The starting design is a 118-residue nanobody (VHH) that sits against a mostly helical face of its target, a lysozyme inhibitor LprI-like N-terminal domain-containing protein from Enterobacterales. Nothing here is assayed: all structures and effects on binding are computed predictions.

Target sequence: MKLFLFSIVFASFISSAANDNYSQIDELCRKNNPDINNSVVMGCADSASDDAKKSINESYKQIIRLIKSRYENDPDTANNELTRFELAQKSWLAYRENWCDSQGFLIGSPMYSICRMDENIARADALSDYFEHLTQ

Starting nanobody: EVQLVESGGGLVQPGGSLTLSCAASGFTSPLNIDAWYRQAPGKKRELVAAIFQTGNTIYMDSVKGRFTISRDNAKNSVYLQMNSLRAEDTAVYYCARLDLGARSSYSWGQGTLVTVSS

Backbone model:
């Protein structure tokens, strides 16, 4: 009897609520547009993706400024670290484009937008967390 | 956890105007979407308007041209300007926030009543 109550609390709420950006965007966009098709879902995912791209650009600029400030008296180090960080971002962009085009082609047309939305949100989180770590 | 507090509801005559406000506090993702929902007695809750961080907006058809959603990021607040109010706009209005990303969540306010009657 008492063991039954203990297991119910932990099992049901952690796995289903936390991590499905597409499901939450789809719920918002389908409720607003009762004649929903794939092109409307893609437009909604593109809006969320645009929010994430703005965040990426802001965090990228913050990290660039931090590198320039931290090494203002060591221009060789500053240039090396700026080059490395720029290449990391450029490589991520190339990854996103090829990965999401592959998913869009193999799975179907909403995945061109959904994949980019997911990759952009994840990158925005990663860069924001990285900047926060660097300022500690 | 985000806490959302609505205000500005009340009684108004048809053709009148109201401004609803929603103040957000607590931790929130920079990737949030703010929305207003409404629920009339005996009806399902329905989205009224939503606003994205870039300023892109969505409106239900029956409120387009009459209602305007806006956001003030400095005050962490979202607004719904309601003009040309009609009896069918009578409902409890709820502020909602969708936080995207690793800490994805959907938060709701307690609601504010708008009554449109002659």
């Amino acid at each position: 009897m008492k063991l039954f109550l203990f297991s119910i609390v932990f099992a049901s709420f952690i796995s289903s609520a936390a991590n499905d950006n597409y499901s939450q965007i789809d719920e918002l966009c389908r409720k607003n547009n009762p004649d929903i098709n794939n092109s409307v879902v893609m437009g909604c995912a593109d809006s969320a993706s645009d929010d994430a791209k703005k965040s990426i650009n802001e965090s990228y600029k913050q990290i660039i400024r931090l590198i320039k400030s931290r090494y203002e008296n060591d221009p060789d180090t500053a240039n090396n670290e700026l080059t490395r960080f720029e290449l990391a971002q450029k490589s991520w962009l190339a990854y996103r484009e090829n990965w999401c085009d592959s998913q869009g082609f193999l799975i179907g047309s909403p995945m061109y937008s959904i994949c980019r939305m997911d990759e952009n949100i994840a990158r925005a989180d990663a860069l924001s967390d990285y900047f926060e770590h660097l300022t500690q | 956890e985000v806490q959302l507090v609505e205000s500005g509801g009340g009684l108004v005559q048809p053709g009148g105007s109201l401004t609803l406000s929603c103040a957000a506090s607590g931790f929130t993702s920079p990737l949030n979407i703010d929305a207003w929902y409404r629920q009339a007695p005996g009806k399902k809750r329905e989205l009224v308007a939503a606003i994205f961080q870039t300023g892109n907006t969505i409106y239900m058809d029956s409120v387009k041209g009459r209602f305007t959603i806006s956001r003030d990021n400095a005050k962490n607040s979202v607004y719904l300007q309601m003009n040309s109010l009609r009896a069918e706009d009578t409902a409890v209005y709820y502020c909602a926030r969708l936080d995207l990303g690793a800490r994805s969540s959907y938060s709701w306010g307690q609601g504010t009543l708008v009554t449109v009657s002659s």

Numbering is sequential along each chain, not by an antibody scheme. CDR2 gathers around target Asp51, with binder Phe52 packing against it and binder Gln53 and Thr54 forming hydrogen bonds to it. In CDR1, Leu31 lies against target Asp51, Ala52 and Ile121. CDR3 sets Leu100 on target Ile25 and Ile121 and hydrogen-bonds to target Asn21, Gln24 and Asp125, while framework Leu47 meets target Leu28 and Asn32. Each mutant is built from and compared with the template, the best design so far.

## Mutant 1

Phe52Leu+Asp99Ser+Leu100Asp+Ser104His changes two loops. Phe52 rests on target Ser47, Ala48 and Asp51, and Leu100 on target Ile25 and Ile121; Asp99 grazes target Gln24, to which Ser104 hydrogen-bonds.

Modelled with the target, this mutant seems a far weaker binder. No reliable pose emerges. Placing a carboxylate against two isoleucines is a plausible cost, though no substitution is isolated.

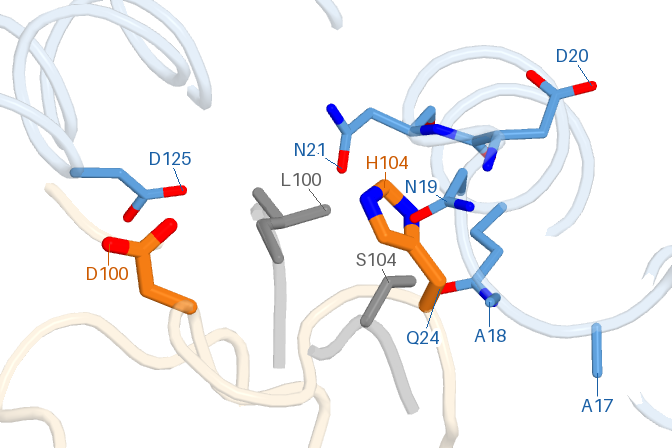
Ser104His and Leu100Asp overlaid on the template pose near target Asn21, Gln24 and Asp125, with old side chains gray, new ones orange and target residues blue. Each close-up shows one of several predicted models, with close polar atoms joined by dashes; a bond that most other predictions lack is treated as absent in the text.

## Mutant 2

Ile33Val+Phe52Leu+Gln53His+Thr54Asp replaces three CDR2 residues touching target Asp51, plus Ile33, which skims target Ile25, Leu28 and Asp51.

The set is likely a large setback, and the model cannot place it with confidence. Asp54 may be repelled by target Asp50 and Asp51, where threonine offers a neutral hydroxyl.

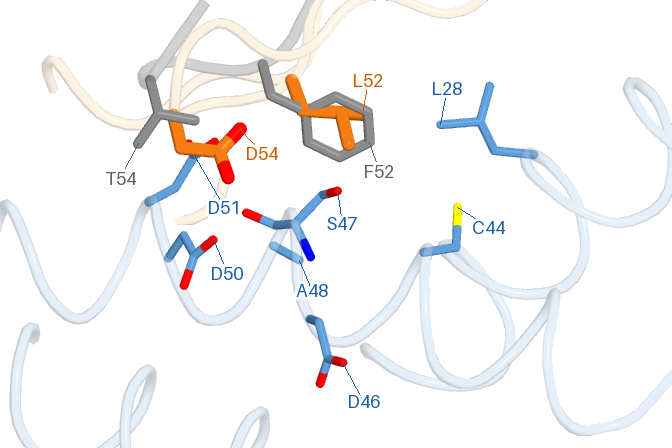
Phe52Leu and Thr54Asp overlaid on the template pose near target Ser47, Asp50 and Asp51.

## Mutant 3

In Gln53Leu+Ser105Gly, the outgoing glutamine packs against target Asp51 and makes a backbone hydrogen bond to it; the serine only brushes target Gln24.

The predicted complex shows severely impaired binding and no settled orientation. The old contacts do not explain this, since leucine can make the same backbone bond.

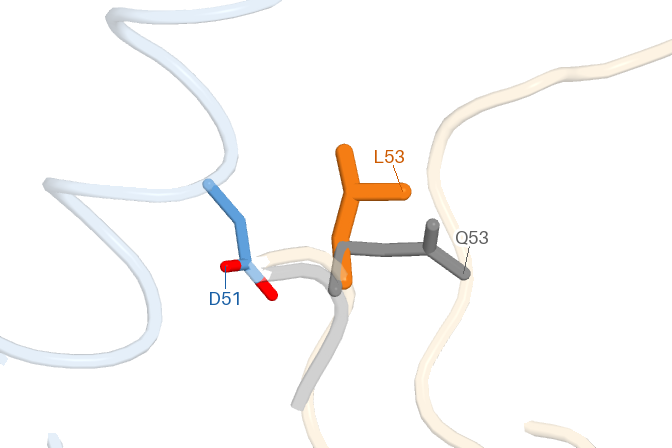
Gln53Leu beside target Asp51.

## Mutant 4

Ile58Gln+Leu98Asn+Ser104Tyr+Ser105Thr alters three neighbours of target Gln24: Leu98 packs against it, Ser104 hydrogen-bonds to it and Ser105 grazes it. Ile58 lightly touches target Cys44.

Computed binding is sharply reduced, with no dependable pose. Making two hydrophobic side chains polar may weaken packing, and tyrosine may crowd the loop.

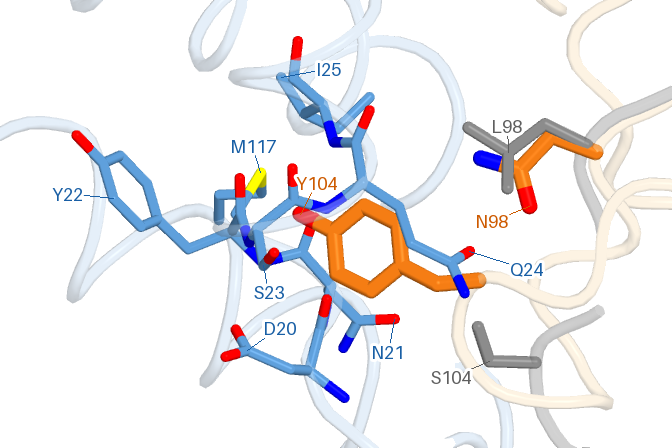
Ser104Tyr and Leu98Asn overlaid on the template pose near target Asp20, Asn21 and Gln24.

## Mutant 5

Gln53Leu now comes alone, at the residue whose backbone bonds to target Asp51.

The predicted verdict is a loss, milder than with Ser105Gly alongside. The pose is uncertain, so the cause stays open; the result speaks only for leucine in this template.

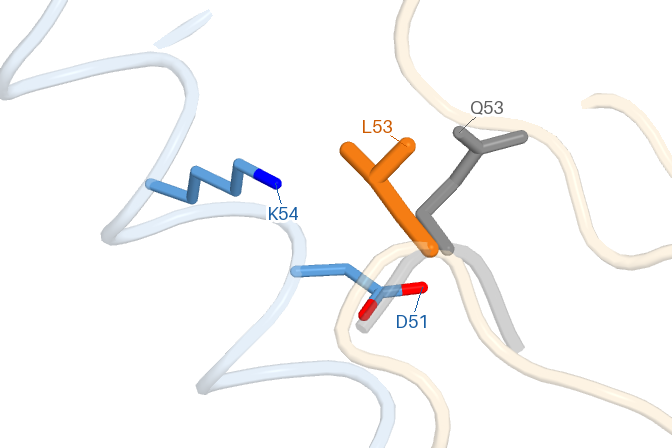
Gln53Leu beside target Asp51 and Lys54.

## Mutant 6

Thr54Arg+Ala102Pro changes two hydrogen-bonding residues. Thr54 touches target Asp50 and bonds to target Asp51 through backbone and side chain, while the Ala102 backbone bonds to target Asp125.

In the model, this mutant appears to bind far more weakly and finds no clear placement. Although arginine complements the local charge, it probably cannot reproduce threonine's short-range hydroxyl bond.

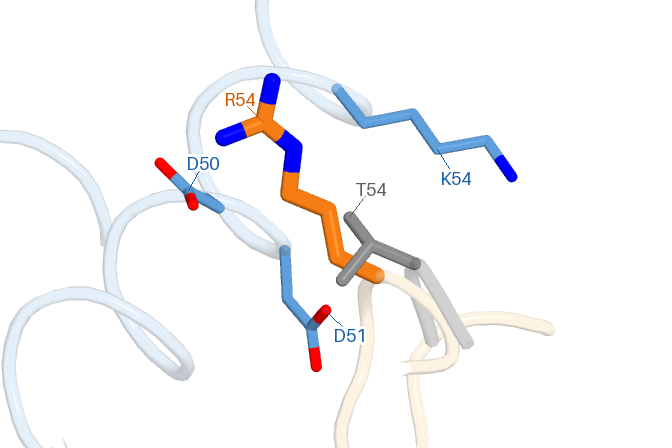
Thr54Arg overlaid on the template pose near target Asp50, Asp51 and Lys54.

## Mutant 7

Leu100Trp enlarges the side chain lying on target Ile25 and Ile121.

It is predicted to be a major setback, leaving no trustworthy pose. Tryptophan is also hydrophobic, so this single substitution suggests that the patch selects for size and shape.

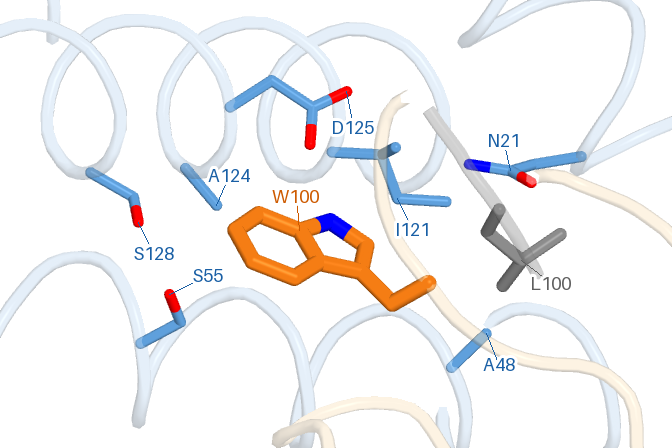
Leu100Trp among target Asn21, Ile121, Ala124 and Asp125.

## Mutant 8

Phe52Ile+Leu98Gln+Leu100Phe+Tyr106Phe reworks the packing. Phe52 covers target Ser47, Ala48 and Asp51, Leu98 meets target Gln24, Leu100 sits on the target's isoleucine pair, and Tyr106 skims target Leu28.

The modelled complex shows heavily impaired binding, and its geometry is unresolved. Losing a flat ring at 52 or gaining one at 100 could spoil the fit.

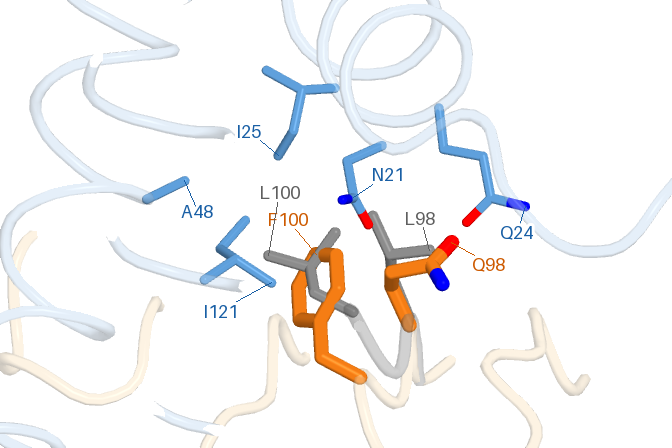
Leu100Phe and Leu98Gln overlaid on the template pose near target Gln24, Ile25 and Ile121.

## Mutant 9

Ala102Pro+Ser104Pro puts two prolines into CDR3, where the Ala102 backbone hydrogen-bonds to target Asp125 and Ser104 to target Gln24.

Predicted binding is enhanced, and this mutant replaces the starting design as the template. Both old bonds go, and Pro102 only grazes target Asp125. Pro104, however, packs along target Asn19, Asp20, Asn21 and Gln24, with a backbone hydrogen bond to Asn19. Broader packing and a stiffer loop may outweigh the lost bonds, though neither proline can be credited separately.

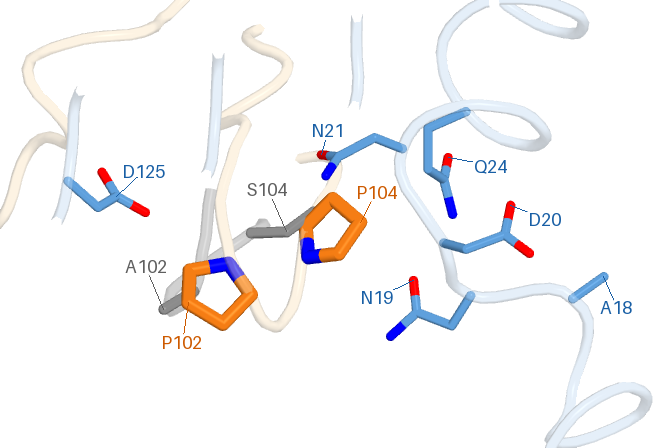
Ser104Pro and Ala102Pro beside target Asn19, Asp20, Asn21, Gln24 and Asp125.

## Mutant 10

Next is Ile33Asn+Leu98Tyr+Gly101Thr+Pro104Asn. In this template Ile33 touches target Leu28, Leu98 spans target Gln24, Ile25 and Leu28, the Gly101 backbone bonds to target Asn21, and Pro104 lines the adjoining target loop.

The computed verdict is a heavy loss, without a credible pose. Replacing both glycine and proline may distort CDR3, while asparagine is a poor partner for target Leu28.

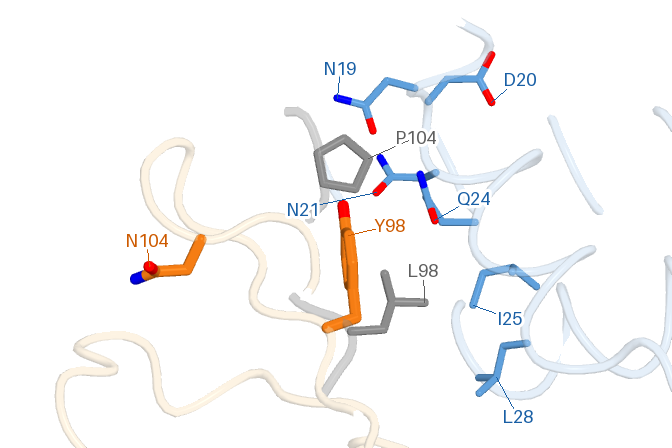
Pro104Asn and Leu98Tyr overlaid on the template pose near target Asn21, Gln24 and Leu28.

## Mutant 11

Tyr106Phe removes the hydroxyl from a ring that now rests on target Leu28.

Modelled in complex, the mutant seems a stronger binder and becomes the template. Phe106 reaches target Glu27 as well as Leu28, although binder Leu47 leaves Leu28. The less polar ring may settle more easily against this helix.

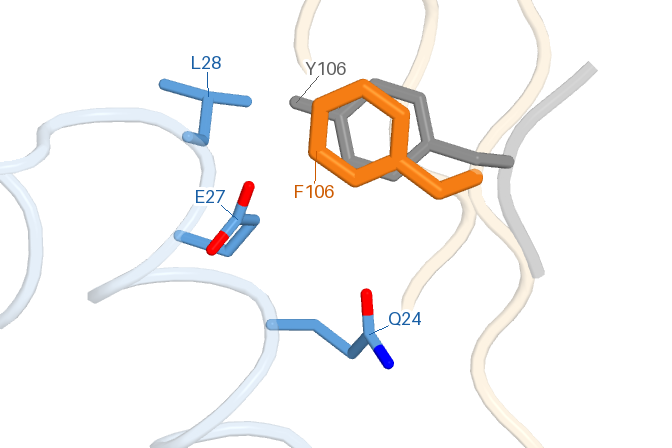
Tyr106Phe beside target Gln24, Glu27 and Leu28.

## Mutant 12

Ile58Val+Leu100Glu changes Ile58, which lies against target Cys44, and Leu100, which contacts target Asn21, Ile25 and Ile121.

The pair is likely a severe setback, and no convincing complex forms in the model. As with aspartate, burying a charge at 100 is the suspected cost, though the shorter Val58 may contribute.

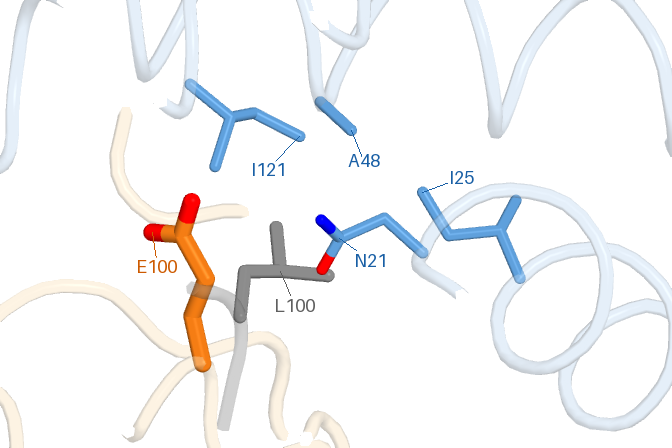
Leu100Glu overlaid on the template pose near target Asn21, Ile25 and Ile121.

## Mutant 13

Thr54Glu+Asn56Tyr alters CDR2. Thr54 hydrogen-bonds to target Asp51 and touches target Asp50 and Lys54; Asn56 hydrogen-bonds to target Ser47.

The computed complex shows greatly impaired binding, with its placement in doubt. Glutamate probably suits the neighbouring target aspartates poorly, and tyrosine may be too long to preserve asparagine's bond.

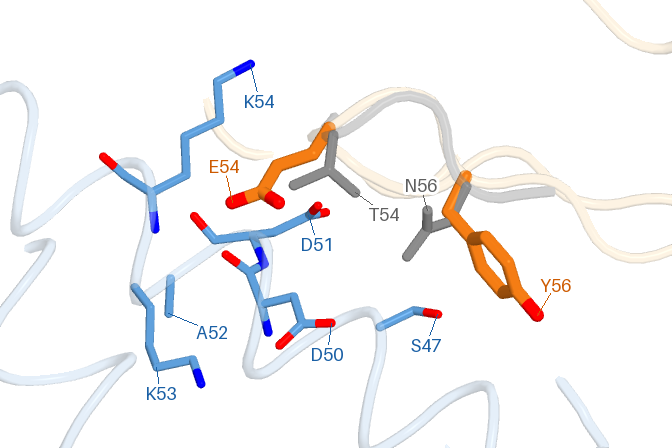
Thr54Glu and Asn56Tyr overlaid on the template pose near target Ser47, Asp50 and Asp51.

## Mutant 14

Asn32Tyr+Gln53Leu+Ser105Gly+Phe106Met spans all three CDRs. Asn32 grazes target Asp51, Gln53 packs against and backbone-bonds to it, Ser105 has no consistent partner, and Phe106 lies on target Glu27 and Leu28.

Binding is predicted to be enhanced, and all four substitutions enter the template. Tyr32 and Leu53 keep their predecessors' contacts, while Gly105 and Met106 make no lasting ones. Elsewhere, binder Pro30, Leu31 and Leu47 gain packing with target Ser128, Ala124 and Leu28, respectively. Binder Ile33 loses its packing and Tyr37 its hydrogen bond with target Leu28, and binder Thr54 leaves target Asp50.

The benefit may come from a small reseating of the nanobody. Gln53Leu+Ser105Gly fares badly in the starting design, so the surrounding sequence appears to matter.

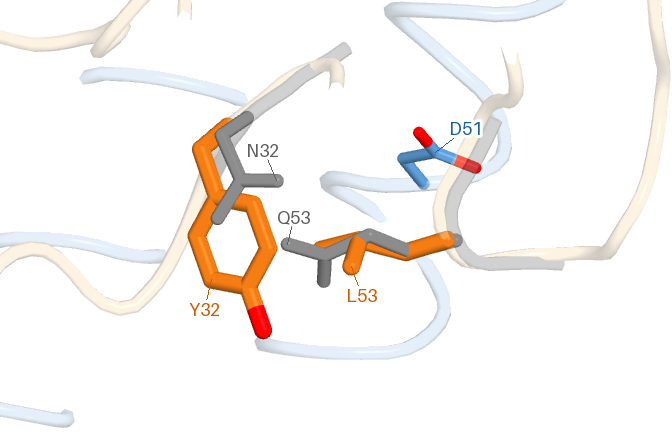
Gln53Leu and Asn32Tyr beside target Asp51.

## Mutant 15

Leu53Gln restores the original residue where leucine packs against target Asp51 and bonds to it through the backbone.

The modelled verdict is a loss, so Leu53 stays. Glutamine keeps both interactions, but binder Leu47 and Ile58 leave target Lys31, and Leu47 loses its backbone bond to target Asn32. Instead, binder Ile58 meets target Cys44, and binder Met60 and Asp61 meet target Asp35. The preference is the reverse of mutant 5, perhaps because position 53 influences how the whole binder sits.

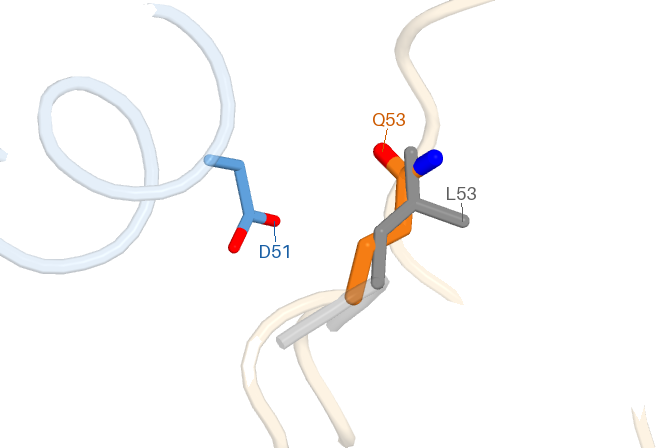
Leu53Gln beside target Asp51.

## Mutant 16

Phe52Asn+Leu98His replaces the ring covering target Cys44, Ser47, Ala48 and Asp51, and the leucine against target Gln24.

As modelled, this is a much weaker binder with no well-defined pose. Small, polar asparagine probably cannot cover the helix as phenylalanine does, though His98 may share the blame.

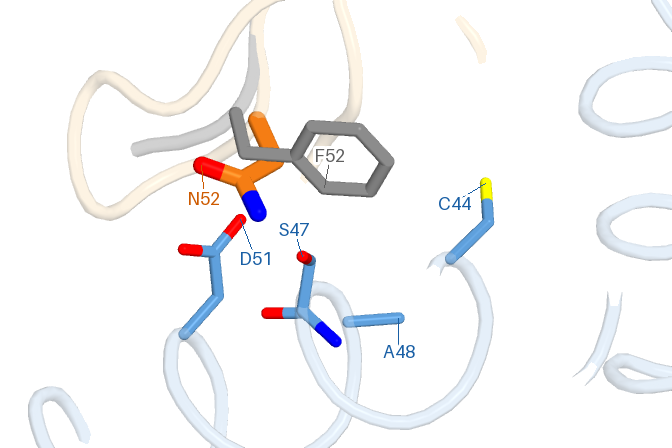
Phe52Asn overlaid on the template pose near target Cys44, Ser47, Ala48 and Asp51.

## Mutant 17

Before Pro30Arg+Ile33Val+Ile58Asn+Pro104Ser, Pro30 meets target Ser128, Ile33 skims target Ile25 and Leu28, Ile58 rests on target Leu28 and Lys31, and Pro104 lines target Asp20, Asn21 and Gln24.

The combination is expected to be a large setback. Arg30 keeps its packing and adds salt bridges to target Asp129 and Glu132, and binder Val33 and Tyr37 pack against target Leu28. However, Asn58 and Ser104 make only glancing contact, binder Leu31 leaves target Ala124, and binder Leu47 loses its hold on target Lys31 and Asn32. The salt bridges apparently cannot repay the lost packing.

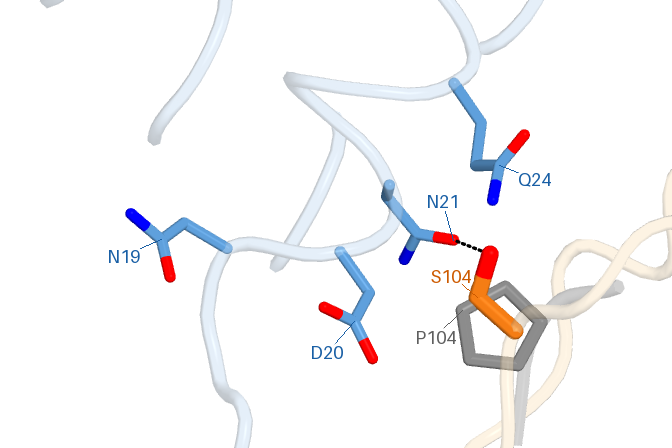
Pro104Ser beside target Asn19, Asp20, Asn21 and Gln24.

## Mutant 18

Pro30Ser+Phe52Tyr+Tyr59Trp+Pro102Arg replaces the prolines against target Ser128 and Asp125, the Phe52 ring over target Cys44 and its helix, and Tyr59, which brushes target Lys31.

The predicted complex shows strongly impaired binding. Ser30 makes only faint contact, Trp59 has no steady partner, and Tyr52 keeps target Ser47, Ala48 and Asp51 but loses Cys44. Arg102 makes a backbone bond to target Asp125. Binder Ile33 and Thr54 gain target Leu28 and Asp50, respectively, while binder Ile58 leaves target Lys31. Looser loops and poorer packing may be responsible.

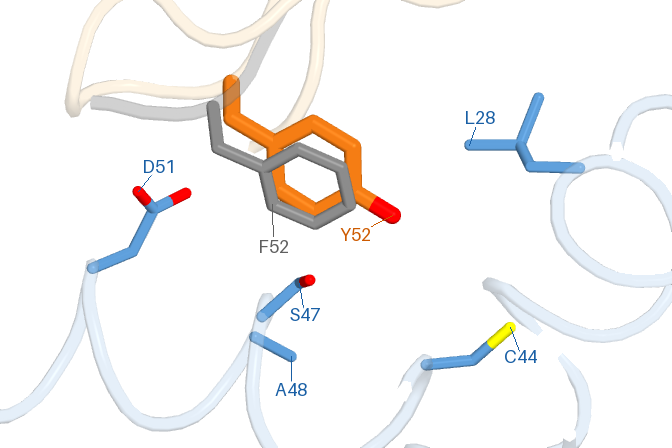
Phe52Tyr beside target Cys44, Ser47, Ala48 and Asp51.

## The resulting design

Mutant 14 is the best design, with a confidently modelled interface and far better predicted binding than the start. It carries Asn32Tyr+Gln53Leu+Ala102Pro+Ser104Pro+Ser105Gly+Tyr106Met.

Final nanobody: EVQLVESGGGLVQPGGSLTLSCAASGFTSPLYIDAWYRQAPGKKRELVAAIFLTGNTIYMDSVKGRFTISRDNAKNSVYLQMNSLRAEDTAVYYCARLDLGPRPGMSWGQGTLVTVSS

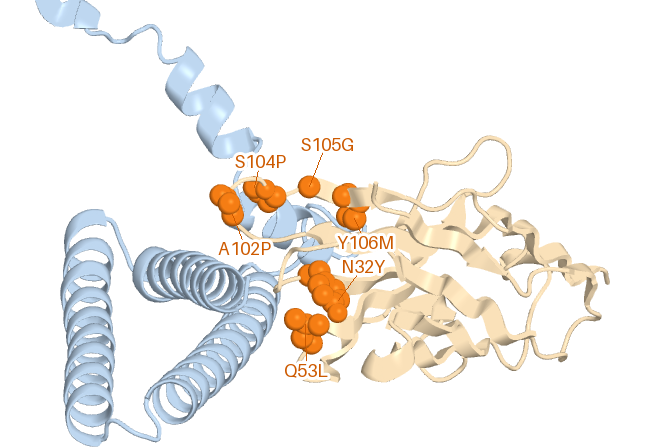
The final complex, with the target pale blue, the binder pale orange and side chains that differ from the start as orange spheres.

## What this target wants

The predictions favor closely fitted hydrophobic packing: binder Phe52 on the helix around target Ala48, Leu100 on target Ile25 and Ile121, and Leu98 against target Gln24. Binder Leu31 bridges target Ala52 and Ile121, while Leu47 and Ile58 cover target Leu28 and Lys31. They also favor short, neutral hydrogen-bonding side chains, Thr54 for target Asp51 and Asn56 for target Ser47. In CDR3, the preferred loop has Gly101 bonding through its backbone to target Asn21, with prolines at 102 and 104.

Designs with acidic or aromatic residues at 100, charges at 54, polar residues at 98 or replacements for Phe52 are all predicted to bind much worse, although only Leu100Trp is isolated among these. Trading packing for peripheral salt bridges also looks unfavorable. Leucine at 53 is favored only in the later template, so that position is best judged together with the rest of the binder.